User: The target is a peptidase C39-like domain-containing protein from Micromonosporaceae.

Target sequence: MQGNKNNVEETAKEMGTTEAGPQSINDITPVLNKETGKNDAYRSVEISTPDADTKQTDTLRADIVKTVDDGRAVVANIAGTSVDTDGNAHSYEGGHYISVVGYRDNGNTVKIADSADPNTASYWISVEHLADWIATRGYATS

Starting binder sequence: MEKELSPFQQILAILITEHFNLAQKAREKGDTEEFLKYRLKADELFEIAQKDPDFVPVPYYKDDGTYVFVFEPKDQ

This is the structural model for those sequences.
């Protein structure tokens, strides 16, 4: 690219601000790598099935633990409704991006940061609920 | 009708949040080089976010010591 000063709006367009938006987490991962200043820092993992299975959930748990231990967040593409550990429901019909910024219980319970919810900006959910919330989509992890 | 947060805005807030928390961890460790690295990146992303005509990024500091950036509507 030429002209670094004029690339701010072009970088924003790379993040999927076109009328269709990003089609999958695979459109987000290159942006995460560019903005973190490390090529290949993030990789996409798909959970393409209607529900997450035990292997997919175990993989997600391990990816969250490693990524959070490195000081980074997992970026998840979710849709539908999930219930947090306090029993509160969180719903996004058209798909949504959240980040996983913490964990406890060896990654069995994970902390969600939600940029669109000023009332509950962060909350804890089980990794099983998160895996099913991602299902049909994917996440970006380091 | 209130505008919905776009995928771009969602990812931007996530990146701001991540880099602010990395900077906070580095400051607590006394690692000034890492602090400046992450804080400058967070500030760059925040500057981009402030250009949005409909939303403004607002930091929320939680009791567990983490920051979460949330886009709030510019109703005014």
């Amino acid at each position: 690219m030429q002209g670094n000063k004029n690339n701010v709006e072009e970088t924003a367009k790379e993040m999927g601000t076109t009328e269709a938006g990003p089609q999958s987490i695979n459109d987000i991962t290159p942006v995460l790598n560019k903005e973190t200043g490390k090529n290949d820092a993030y990789r996409s993992v798909e959970i393409s099935t209607p529900d997450a299975d035990t292997k997919q959930t175990d993989t997600l748990r391990a990816d969250i633990v490693k990524t959070v231990d490195d000081g980074r967040a997992v970026v998840a593409n979710i849709a539908g409704t999930s219930v947090d550990t306090d029993g509160n429901a969180h719903s996004y019909e058209g798909g949504h991006y959240i980040s996983v910024v913490g964990y406890r219980d060896n990654g069995n319970t994970v902390k969600i940061a939600d940029s669109a919810d000023p009332n509950t900006a962060s909350y804890w959910i089980s990794v099983e609920h998160l895996a099913d919330w991602i299902a049909t989509r994917g996440y970006a992890t380091s | 009708m209130e505008k919905e947060l776009s995928p771009f805005q969602q990812i931007l807030a996530i990146l701001i949040t991540e880099h602010f928390n990395l900077a906070q961890k580095a400051r607590e460790k006394g690692d000034t080089e890492e602090f400046l690295k992450y804080r400058l990146k967070a500030d760059e992303l925040f500057e981009i976010a402030q250009k949005d005509p409909d939303f403004v990024p607002v930091p929320y500091y939680k009791d567990d010591g983490t920051y979460v950036f949330v886009f709030e509507p510019k109703d005014q």

Advisor: All structures and effects on binding discussed here come from computation, and none has been measured.

User: What would you expect Q10Y/K25V to do to binding, if anything?

Advisor: Weaken it, by prediction. Binder Q10 hydrogen-bonds to target H96 and the Y97 backbone, while K25 only grazes target G71. The candidate has no reliable pose. Losing the glutamine's hydrogen bonds is a plausible cause, though neither substitution is tested alone. The starting binder remains the parent sequence.

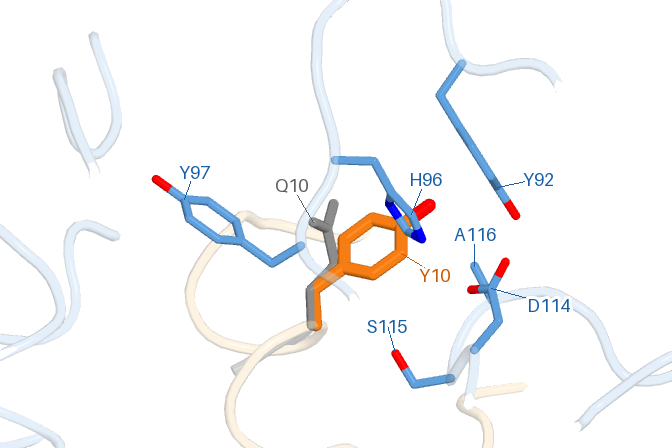
Q10Y laid onto the parent's pose near target H96 and Y97, with the old side chain gray, the new one orange and target residues blue. Only one of the repeated predictions is pictured each time, with dashes for its possible hydrogen bonds; the description keeps to bonds found in a majority of the models.

User: Say we engineer I14V/H19N/V70A into the binder. Gain, loss, or no real change?

Advisor: A predicted loss, so the parent sequence stays. Binder I14 rests against target V75, Y97, I98 and S99, H19 against T36, and V70 against S115, P118 and A121. No dependable pose emerges. Shrinking two hydrophobic side chains may leave both patches underfilled.

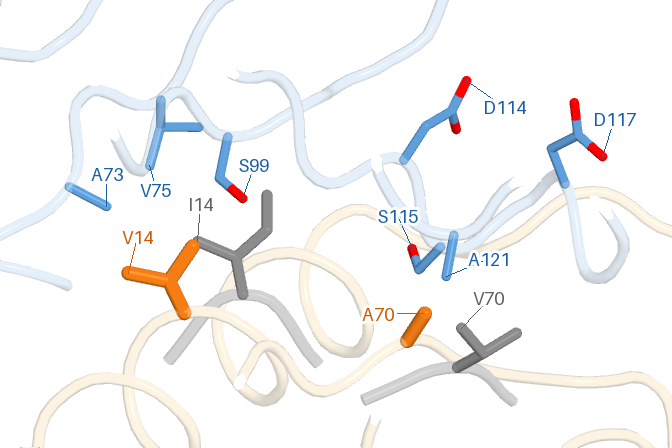
I14V and V70A, with target V75, S99, S115 and A121.

User: After H19N alone, does the binder hold the target more or less avidly?

Advisor: More avidly, the model suggests. In the binder's first helix, histidine lies against target T36, whereas the smaller asparagine hydrogen-bonds to the target E35 backbone. Binder L5, E18 and K37 gain contacts, although D64 loses its salt bridge to target K111. H19N enters the parent sequence, and the previous loss now points toward I14V, V70A or both.

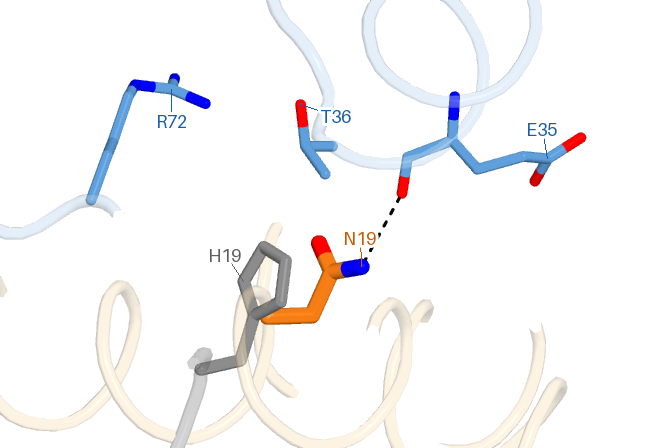
H19N beside target E35, T36 and R72.

User: Give a verdict on K25H/K41R/K62D: tighter, looser, or the same?

Advisor: Tighter, as modelled, and all three carry forward. On the binder's first strand, K62 puts a positive charge near target K111. Aspartate replaces that with a salt bridge and hydrogen-bonds to target S122, while binder D64 and T66 also engage K111. H25 trades a hydrogen bond to the target D69 backbone for packing on D70 and G71. R41 trades a salt bridge with target E35 for packing and a bond to its backbone. Relieving the repulsion is an appealing explanation, but it is not isolated.

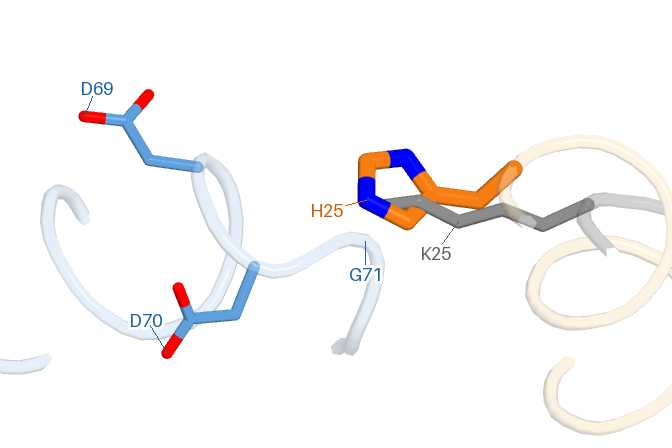
K25H beside target D69, D70 and G71.

User: Should I expect A13L/N21S/K37H to leave binding intact, or change it?

Advisor: Leave it intact, by prediction. The original residues only brush the target. Binder L13 now leans on target S115, S21 hydrogen-bonds to the target G71 backbone, and H37 makes no lasting contact. Binder N19 gains contact with target T36, while L5 loses target S115. These shifts bring no net benefit, and the parent sequence is kept.

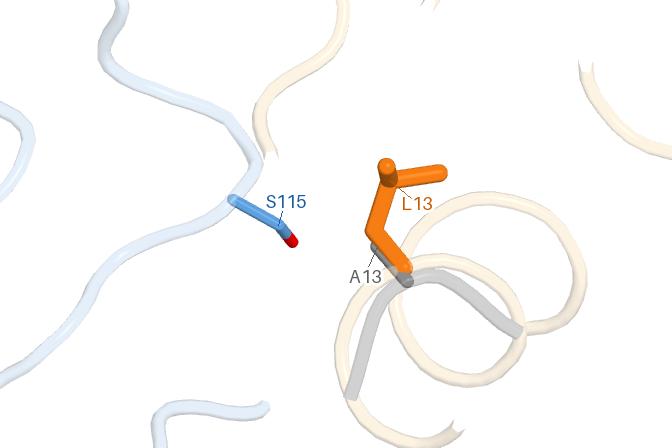
A13L next to target S115.

User: State how K37E/D62W/E72S alters the interaction.

Advisor: The predicted interaction is diminished, and the candidate is dropped. Binder W62 spreads over target V101, K111, A113 and S122 but gives up the aspartate's salt bridge and hydrogen bond, and binder T66 loses its bond to K111. S72 largely withdraws from target P118, and position 37 stays marginal. Extra bulk apparently cannot replace the polar network, though E72S may share the blame.

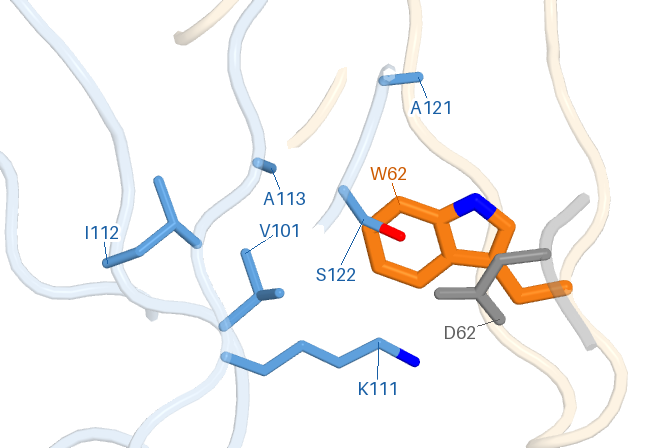
D62W among target V101, K111, A113 and S122.

User: What would you expect from F8Y/I14E/L15F?

Advisor: Much weaker predicted binding, with no trustworthy pose, so the parent sequence stands. Binder F8 contacts target V8, A12 and M15, I14 contacts V75, Y97 and I98, and L15 contacts V31, L32 and E35. Burying a glutamate in this largely hydrophobic face is probably costly, and the larger side chains at 8 and 15 could add crowding.

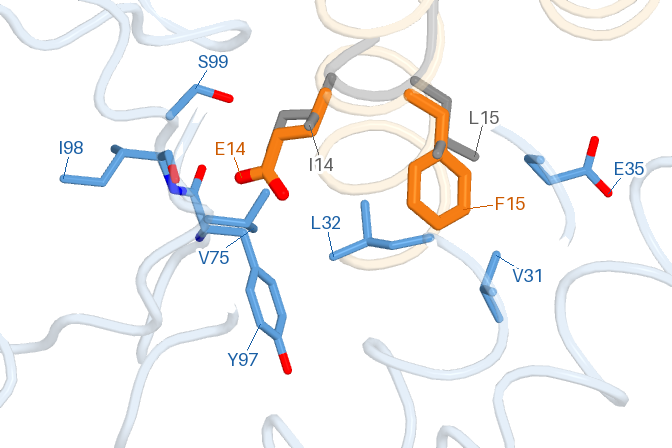
L15F and I14E laid onto the parent's pose, near target V31, L32, V75 and Y97.

User: Say we introduce F71Y. Gain, loss, or no real change?

Advisor: No real change is predicted. This residue in the binder's second strand forms a backbone-to-backbone hydrogen bond with target S115 with either ring, so the added hydroxyl seems to matter little. The parent sequence keeps phenylalanine.

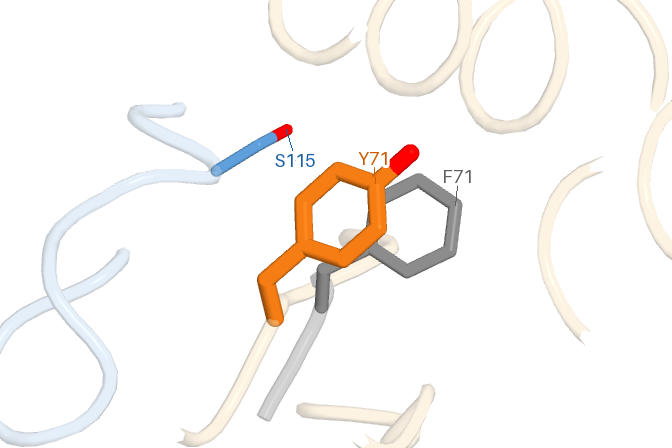
F71Y beside target S115.

User: After K3L/T17V/F71Y, is binding more or less avid?

Advisor: More avid, according to the model, and this becomes the parent sequence. In the binder's opening loop, K3 has no stable contact, but leucine packs against target A116 and P118 and bonds to A116 backbone to backbone. Binder E2 reaches target Y92, while E72 leaves target P118. Y71 adds packing on target S115, and position 17 stays out of contact. Since F71Y alone is neutral, K3L is the likeliest contributor, though that is an inference.

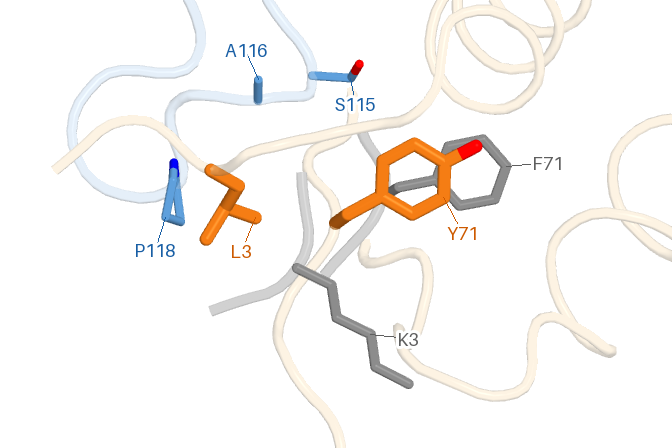
F71Y and K3L with target S115, A116 and P118.

User: Your verdict on L3F/A13E?

Advisor: Far looser, as computed, and neither is kept. Binder F3 loses leucine's hold on target A116 and P118, perhaps because the ring fits poorly. E13 gains a hydrogen bond to target S115, but binder N19 loses its bond to target E35, and contact with target V8 shifts from binder I48 to L15. The damage may therefore extend beyond the loop.

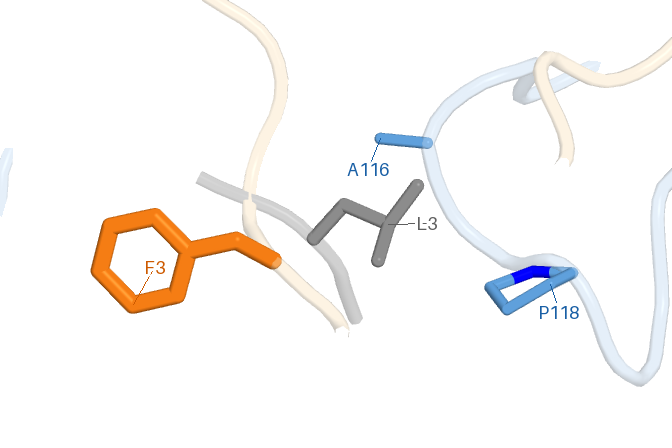
L3F near target A116 and P118.

User: Should I expect E18S to preserve binding or change it?

Advisor: Preserve it, the prediction says. Binder E18 touches target T36 and R72 and hydrogen-bonds to target Y42 and the A73 backbone, whereas serine scarcely reaches T36 and A73. The contacts do not explain why losing so much costs so little. The parent sequence retains E18.

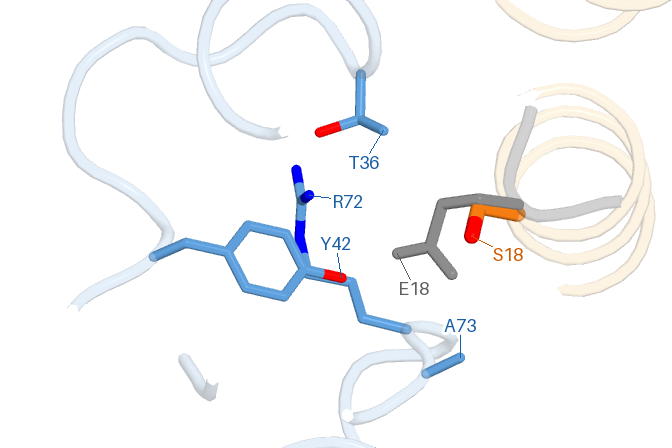
E18S with target T36, Y42, R72 and A73.

User: State how E2R/L45N/F69G affects the interaction.

Advisor: It is greatly diminished in the model, with no credible pose, so the parent sequence is unchanged. Binder E2 lies on target Y92 near the like-charged D117, L45 skims target V8, and F69 skims target D114 and S115. Arginine might seem to suit D117, but a polar residue in the second helix and a glycine in the second strand could destabilize the binder itself.

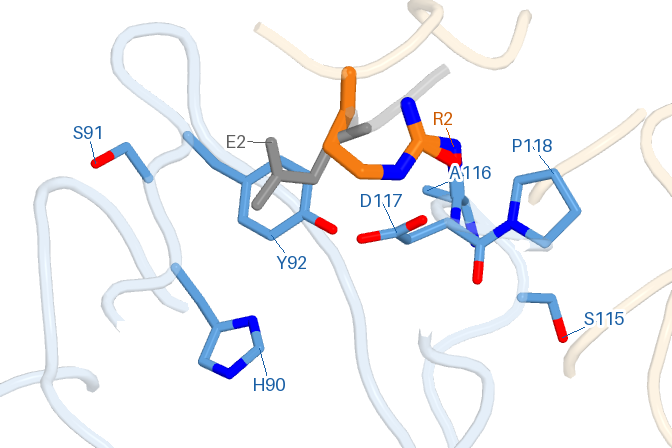
E2R near target Y92, D117 and P118.

User: What would you expect I11L/H25L/L45I to do?

Advisor: Essentially nothing to predicted binding, and none is adopted. Binder L11 keeps target M15 and I28 but exchanges Y97 for V31, and binder I14 also loses target Y97. L25 eases away from target D70 and G71, while I45 settles against target V8. Small gains and losses may cancel.

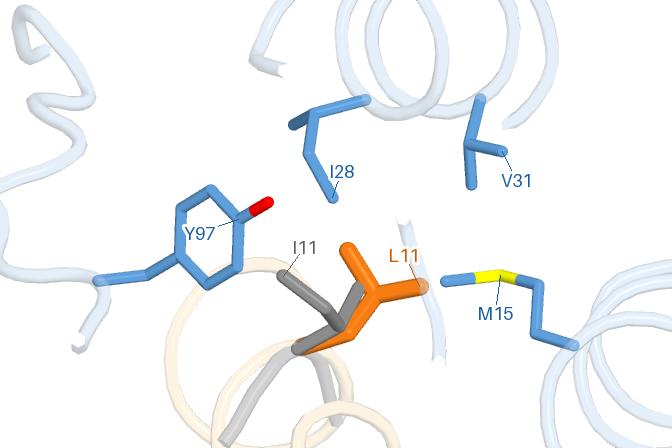
I11L among target M15, I28, V31 and Y97.

User: Say we make L15Y/Y38H/Y71W. Gain, loss, or neither?

Advisor: A modelled loss, leaving the parent sequence in place. Binder Y15 keeps target V31, L32 and E35 and adds M15. H38 still meets target T36, and W71 retains its packing and backbone bond with target S115. The contacts offer no clear explanation, though the larger rings may fit awkwardly.

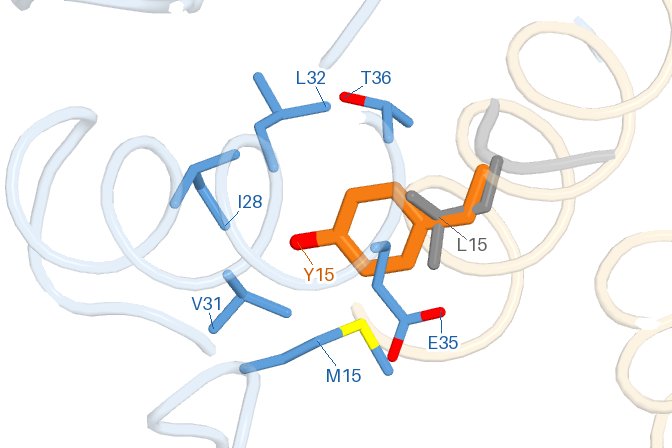
L15Y beside target M15, V31, L32 and E35.

User: After L3K/Q10Y/I14K, is the target bound more or less avidly?

Advisor: Far less avidly, by prediction, and the candidate is set aside with no convincing pose. It replaces binder L3, which holds target A116 and P118, and Q10, which bonds to target H96 and Y97. It also puts a charge where I14 meets target V75 and Y97. Any of these could contribute.

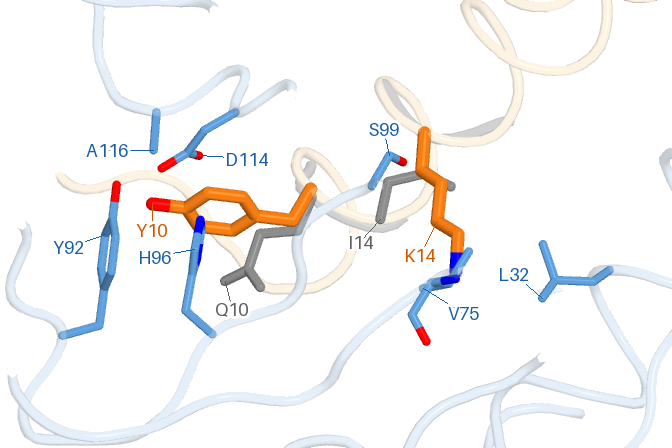
I14K and Q10Y laid onto the parent's pose, near target V75 and H96.

User: And your verdict on P7L/F69V?

Advisor: Tighter, in the prediction, and both join the parent sequence. Near the start of the first helix, binder P7 touches target G21 and P22, whereas leucine reaches target I28 and Y97, plausibly extending the hydrophobic core of the interface. V69 only grazes target S115, and binder V70 gains contact with target D117. The two substitutions cannot be credited separately.

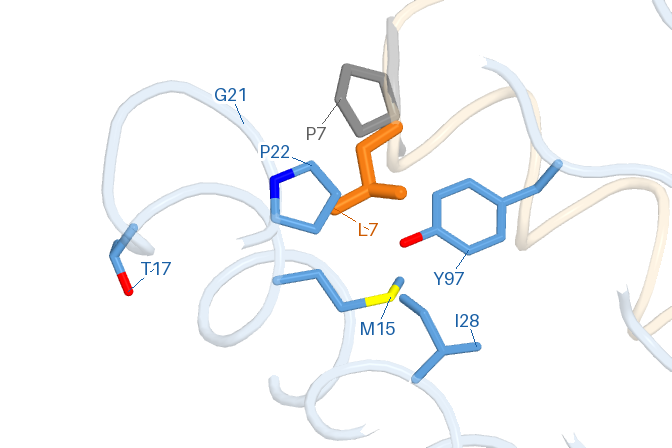
P7L with target G21, P22, I28 and Y97.

User: Which design is best overall, and what does this target want?

Advisor: The last candidate, which is predicted to bind far better than the start and has a confidently modelled interface.

Final binder sequence: MELELSLFQQILAILIVENFNLAQHAREKGDTEEFLKYRLRADELFEIAQKDPDFVPVPYYDDDGTYVVVYEPKDQ

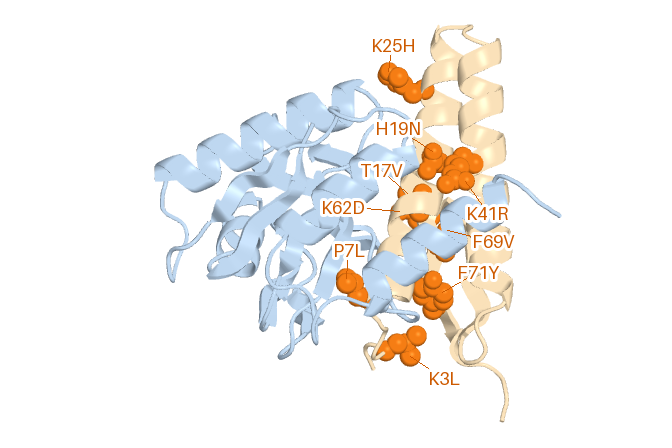
The final complex, with the target pale blue, the binder pale orange and side chains that differ from the start as orange spheres.

The predictions favor a first helix with aliphatic side chains at binder positions 7, 11, 14 and 15, covering target I28, L32, V75 and Y97. Alongside them, they favor Q10 bonding to target H96 and Y97, and N19 bonding to the target E35 backbone. N19 is the only improvement shown by a lone substitution.

Binder L3, V70 and the backbone of residue 71 hold the target loop around S115 to P118, while acidic D62 and D64, with T66, suit target K111. Binder position 18 tolerates serine despite glutamate's many contacts, and 71 accepts phenylalanine or tyrosine.

Although the evidence comes from combined substitutions, the predictions argue against charge or a smaller side chain at binder position 14, aromatic rings at 3, 10, 15 or 62, alanine at 70, and glycine at 69.